Mutational analysis of a minibinder against a small zinc finger protein

The target was the small CPxCG-related zinc finger protein from Haloarculaceae.

Target sequence: MSETCAKCGDSPAPRELNPPFDWTDYLREERDFGPPIGAVWIPLCPDCYFDADHLKESVNSLAMGDDDTRKKIQADSEDFLDSLDLDALIDDAMR

Starting minibinder sequence: SAERAAERLIGTLAMLALYFFRVQEGEGTAAELNGHQSALSKYLMEVWHKNPGISKEGLVDALIDKMRSPEMPFFKDTPDEFFRELRAFLLQ

Here is the predicted structure of the unmutated complex.
Amino acid sequence: MSETCAKCGDSPAPRELNPPFDWTDYLREERDFGPPIGAVWIPLCPDCYFDADHLKESVNSLAMGDDDTRKKIQADSEDFLDSLDLDALIDDAMR
Amino acid sequence: SAERAAERLIGTLAMLALYFFRVQEGEGTAAELNGHQSALSKYLMEVWHKNPGISKEGLVDALIDKMRSPEMPFFKDTPDEFFRELRAFLLQ
Repeated sequence: MSETCAKCGDSPAPRELNPPFDWTDYLREERDFGPPIGAVWIPLCPDCYFDADHLKESVNSLAMGDDDTRKKIQADSEDFLDSLDLDALIDDAMR
Repeated sequence: SAERAAERLIGTLAMLALYFFRVQEGEGTAAELNGHQSALSKYLMEVWHKNPGISKEGLVDALIDKMRSPEMPFFKDTPDEFFRELRAFLLQ
């Protein structure tokens, strides 16, 4: 509970999302975030957690999607990941 | 809560184990690893619920036992040396 939501900045952010590998790869490659073998957790308020968790389920189901669906889920994921406050992720990791 | 702390430890162990596998063995699509990450996390939470006093070492041993089990044939050809190194890495 004491953490700040990495998406919207609100408190409390009692939920922590364990990202799929696709998201961890993006953060490392595109936002220079994390050590090479870092465990990444995303602290989120309940509303942001609900939305992010739903998107994560869509990422996990991509093998069944067509090209347009895959591109949309990728774009939504990148928008979410670009919006994250990396300081919040660092603060959570240092706990 | 104790359960939240266990979830974080267990999710971390599962993530690190599979990232270590990807780096060391050079295999596994993100989709495949995501599935195994979920399966390992779920299994370890079941182990924790049966024995909430289990140590980190006990959780790591249970994780490795599950990866080597017939229920996860994806790892059937993974050499014993990998699991020895994984154990050392997770308990560092």

All structures and binding changes reported here were predicted by computation, and none was observed experimentally.

1. The Q37→F variant was predicted to bind less tightly than the starting sequence, which remained the working design. In the binder's second helix, Q37 had hydrogen-bonded to target N18 and rested against target F21. Phenylalanine cannot supply that hydrogen bond, which may explain the loss, although the variant could not be placed reliably on the target.

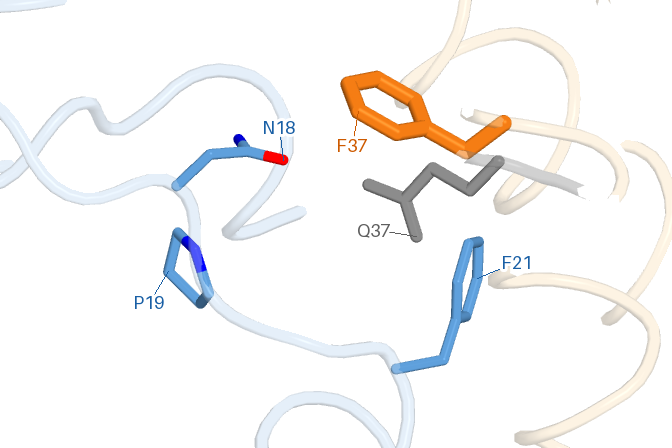
Q37→F is shown near target N18, P19 and F21, with the old side chain gray, the new one orange and target residues blue, as in all close-ups. Each close-up shows one of several predicted models, with close polar atoms joined by dashes; the text counts only contacts that most of the models share.

2. With E71→D, the binder was predicted to grip the target about as well as before. Neither acid made a persistent target contact from this loop position. Elsewhere, binder Y19 gained contacts with target T24 and R28, and binder V23 with target I37, but these brought no evident benefit, and the mutation was not kept.

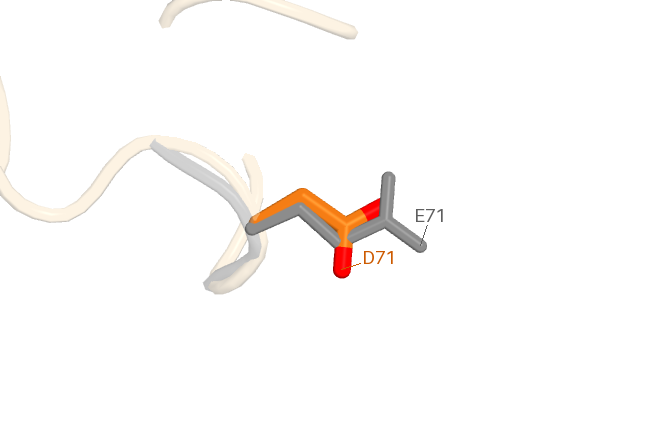
E71→D is shown with the old binder superimposed on the new pose and no target residue near enough to draw.

3. In the binder's second helix, N34→W was predicted to reduce binding. N34 had lain against target P20 and hydrogen-bonded to the backbone of target F21. The variant had no dependable binding geometry and was set aside; a bulky indole probably could not reproduce the small amide's close approach to the backbone.

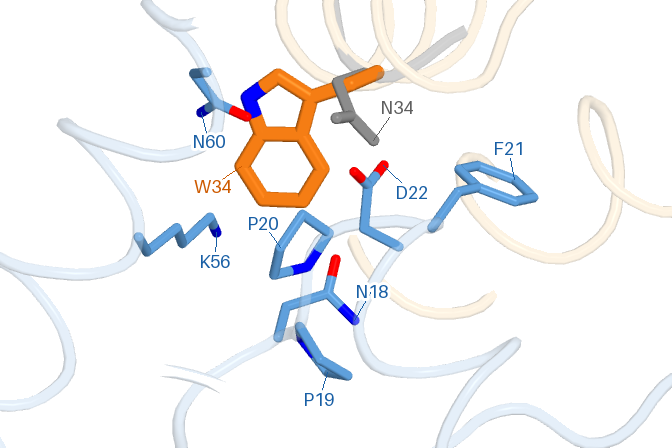
N34→W is shown with the variant overlaid on the earlier design's pose, near target P20, F21 and D22.

4. The N34→Q variant was predicted to bind less tightly than the working design. Glutamine retains the amide but carries it one methylene farther out. No reliable complex emerged, so it can only be inferred that the bond to the backbone of target F21 depended on asparagine's shorter reach. N34 was retained.

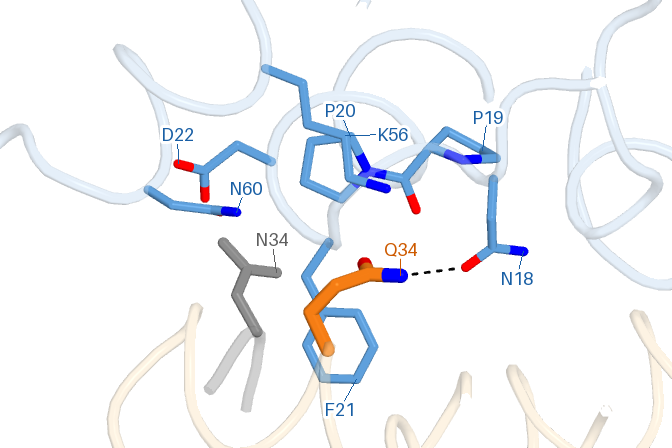
N34→Q is shown beside target P20, F21 and D22.

5. With L18→M, the binder was expected to grip the target less well. L18, in the first helix, had pressed against target F21, whereas the variant's placement was uncertain. Methionine is also hydrophobic, but its flexible, unbranched chain may have fitted the aromatic ring less snugly. Leucine stayed.

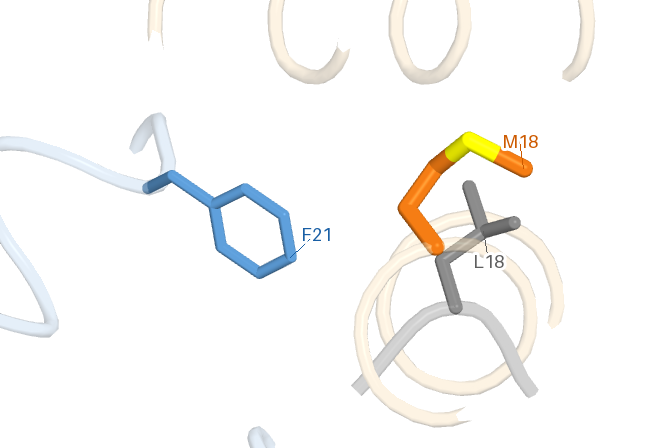
L18→M is shown next to target F21.

6. In the first helix, E7→T was predicted to reduce binding and was not adopted. E7 had only grazed target W41, and the variant gave no trustworthy pose, so the contacts did not explain the result. Threonine's lower preference for helices may have contributed.

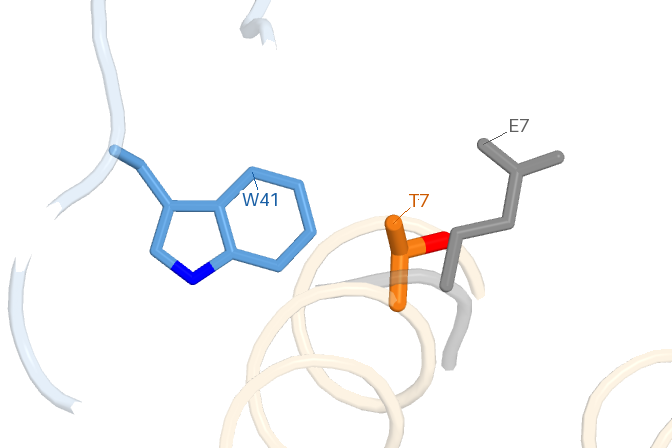
E7→T is shown with target W41.

7. The R8→T variant was computed to bind less tightly than the working design. From the first helix, R8 had lain against target W41, formed salt bridges with target E16 and D92, and hydrogen-bonded to the latter's backbone. Short, neutral threonine presumably lacked the reach and charge to replace it. The variant could not be positioned with confidence and was dropped.

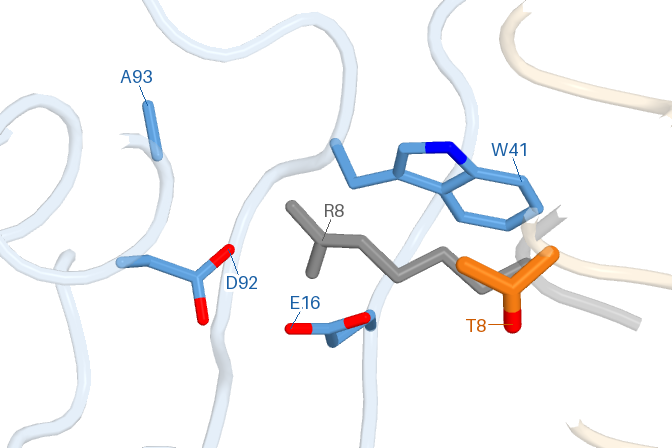
R8→T is shown among target E16, W41, D92 and A93.

8. With N34→D, the binder's predicted grip weakened, and the working design was unchanged. Aspartate nearly matches asparagine in shape, but it is charged and its side chain cannot donate a hydrogen bond. Although the pose was unresolved, the result suggested that size alone was insufficient beside target P20 and the backbone of F21.

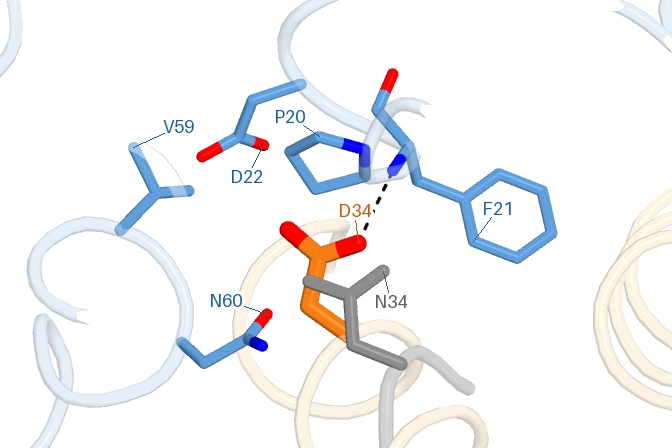
N34→D is shown with target P20, F21, D22, V59 and N60.

9. In the first helix, L16→E was predicted to boost binding, and this variant became the working design. Leucine had touched target A39, while glutamate lay against the neighbouring G38. Binder M15 shifted from target P19 to F21, and binder Y19 gained contact with target T24 and a hydrogen bond to D25. The new carboxylate formed no salt bridge, so the benefit may have come from a resettling of the helix against the target.

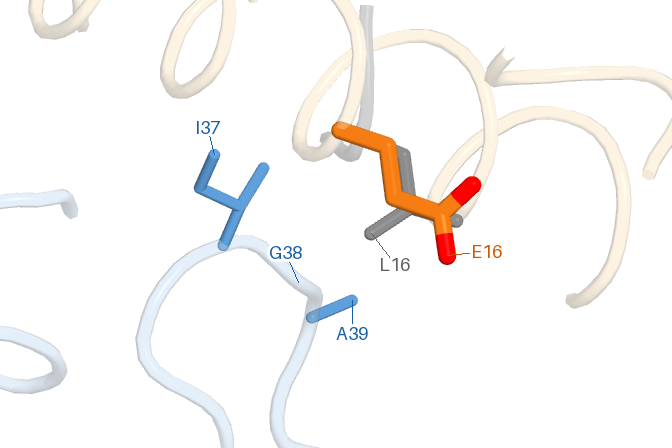
L16→E is shown alongside target I37, G38 and A39.

10. The N34→V variant was predicted to bind far less tightly than the new working design. N34 had contacted target P20 and F21 while bonding to the latter's backbone. Valine has no polar side-chain group and is poorly suited to helices, either of which could have mattered. No credible arrangement on the target was obtained, and asparagine was kept.

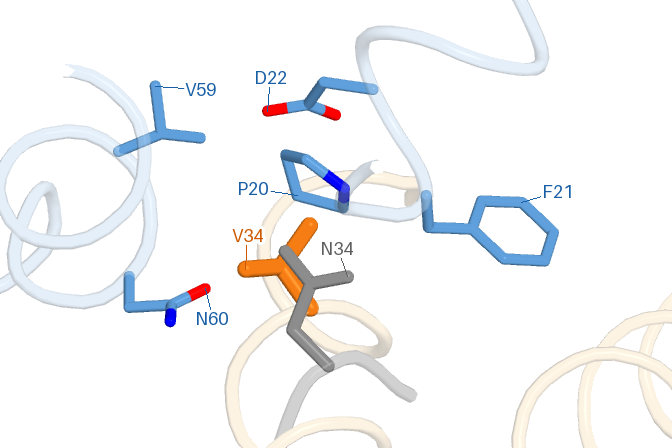
N34→V is shown near target P20, F21 and D22.

11. With E7→P, the binder was modelled as gripping the target far worse. Proline, like glutamate, merely brushed target W41, but binder Y19 and V23 lost their respective contacts with target T24 and I37. Proline lacks the backbone NH used in helical hydrogen bonding, so a disturbed first helix could account for both this result and that of threonine. The mutation was discarded.

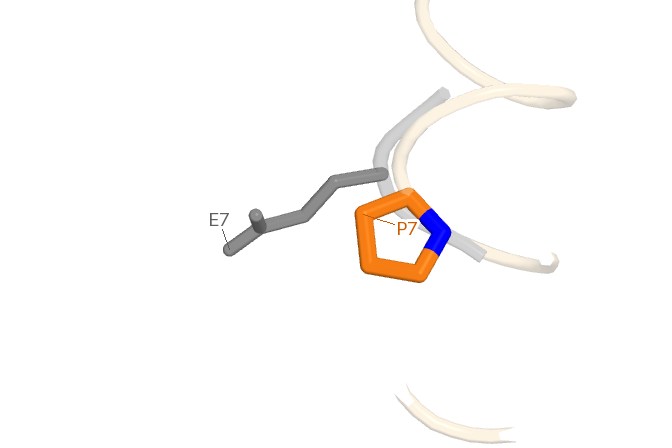
E7→P is shown with the old binder superimposed on the new pose and no target residue within drawing distance.

12. In this binder, L18→W was predicted to reduce binding sharply and was not carried forward. Leucine's contact with target F21 gave way to a complex too uncertain to interpret. Together with the methionine trial, this suggested that the site required a particular shape, for which extra hydrophobic bulk was no substitute.

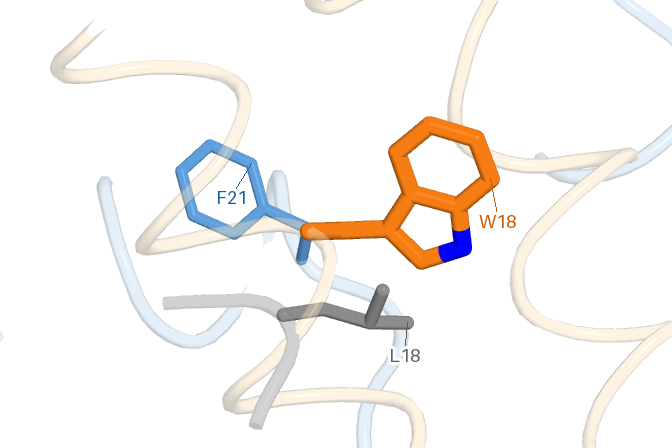
L18→W is shown beside target F21.

13. The M15→I variant was expected to bind less tightly than the working design. In the first helix, isoleucine preserved methionine's contacts with target F21 and A39 and added T24, while binder A30 met target F21. However, the hydrogen bonds from binder T12 to target W41 and from binder Q37 to target N18 disappeared, as did binder V23's contact with target I37. The added packing apparently did not compensate, and the variant was set aside.

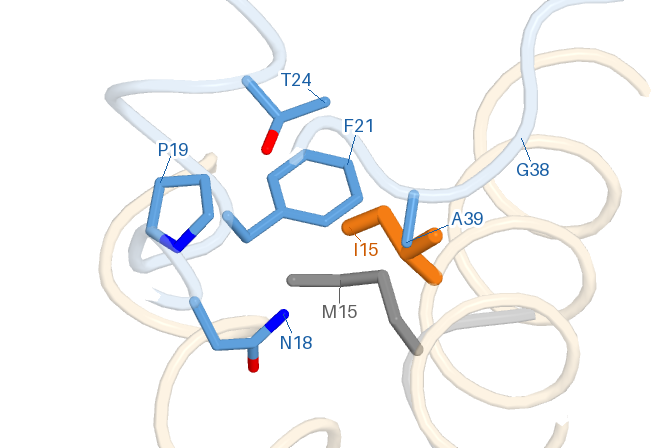
M15→I is shown among target N18, F21, T24 and A39.

14. With M15→S, the binder was predicted to grip the target better, and the mutation joined L16→E in the working design. Serine gave up target F21, stayed against A39 and formed a hydrogen bond to N18. Binder A30 gained contact with target F21, although binder Y19 lost its packing against target T24 and its hydrogen bonds to D25 and R28. The contrast with isoleucine suggested that a small polar group suited this position better than additional nonpolar surface.

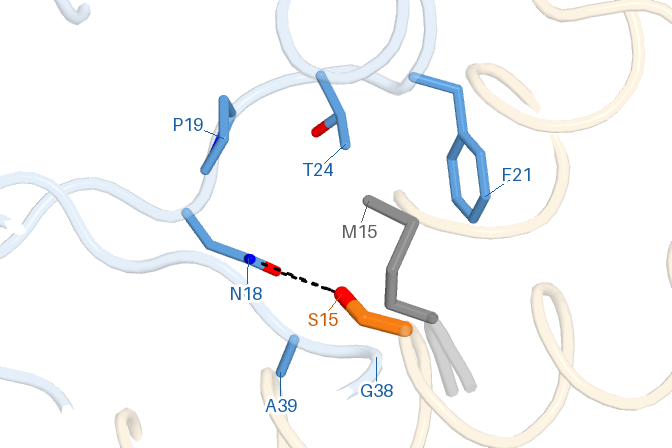
M15→S is shown among target N18, F21, T24 and A39.

15. In the first helix, Y19→E was predicted to boost binding greatly and was carried forward. Tyrosine had by then only marginal contact with target F21 and R28. Glutamate formed a salt bridge with that arginine and packed against target F21 and I37, and binder V23 also met I37. The charge pairing and closer packing plausibly outweighed any repulsion from nearby target D25.

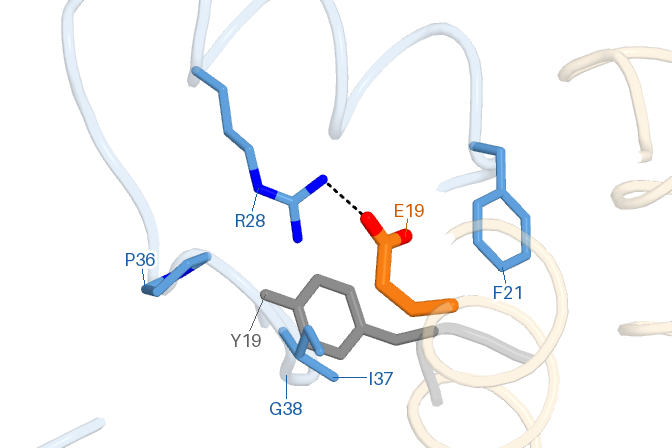
Y19→E is shown with target F21, R28, P36, I37 and G38.

16. The R8→E variant was computed to bind far less tightly than the working design. Contact with target W41 survived, but the salt bridges to target E16 and D92 were lost, and the new carboxylate sat near the like-charged target E16. Binder Q37 also lost its hydrogen bond to target N18. As with threonine, the result pointed to a need for positive charge here, and R8 was retained.

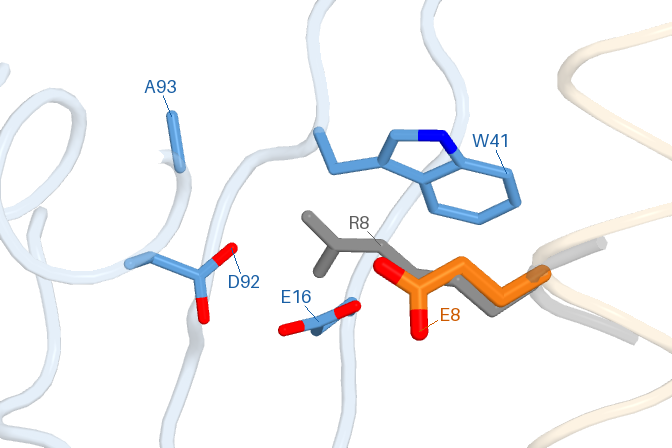
R8→E is shown among target E16, W41, D92 and A93.

17. With R22→I, the binder's predicted grip was far worse. R22, in the first helix, had formed a salt bridge with target D25 despite lying near target R28, whereas isoleucine made no lasting target contact. Losing that ion pair probably cost more than was recovered through relieved repulsion or a new hydrogen bond from binder N34 to the backbone of target D22. The mutation was not kept.

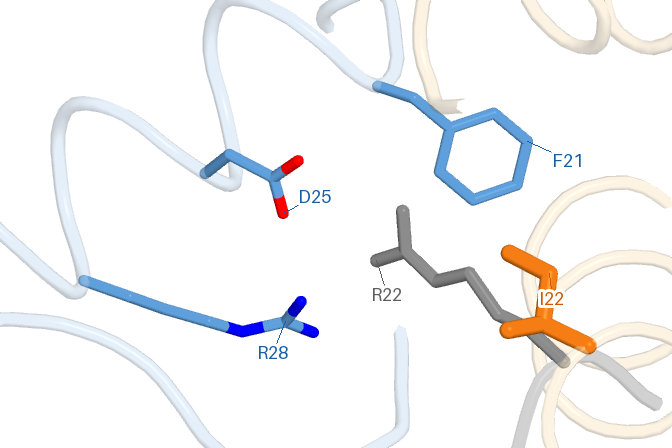
R22→I is shown near target F21, D25 and R28.

The best design overall carried L16→E, M15→S and Y19→E. It was predicted to bind far more tightly than the starting design, and its interface was modelled with confidence.

Final minibinder sequence: SAERAAERLIGTLASEALEFFRVQEGEGTAAELNGHQSALSKYLMEVWHKNPGISKEGLVDALIDKMRSPEMPFFKDTPDEFFRELRAFLLQ

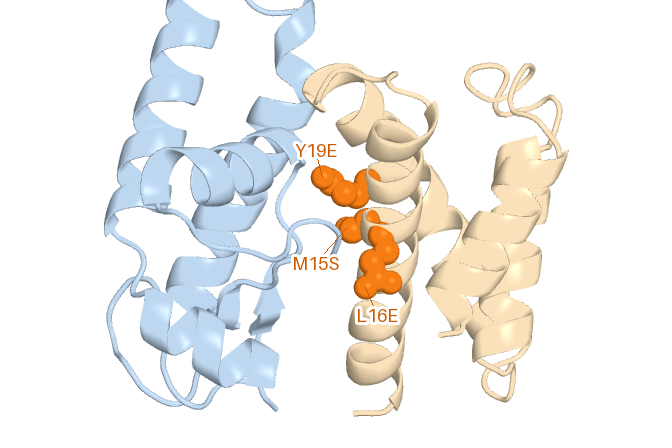
The whole final complex is shown with the target pale blue, the binder pale orange and the side chains that differ from the start as orange spheres.

The predictions favored a binder whose first two helices gathered around target F21, which was contacted by binder L18, E19, A30, L33 and Q37. Leucine was preferred at position 18 over methionine or tryptophan. Precisely placed polar groups accompanied this packing: binder S15 and Q37 bonded to target N18, and binder N34 bonded to target D22 and the backbone of F21. Asparagine outperformed every replacement tried at position 34.

Complementary charge was also favored, with binder R8 facing target E16 and D92, binder E19 facing target R28, and binder R22 facing target D25. Glutamate was preferred to leucine at binder position 16, against target G38. Binder R4, T12, V23 and F89 made further contacts but were never varied, so their preferences remained unknown. The predictions argued against removing the arginines at binder positions 8 and 22, placing hydrophobic side chains at the hydrogen-bonding positions 15, 34 and 37, and introducing poor helix formers at position 7, even though it scarcely met the target.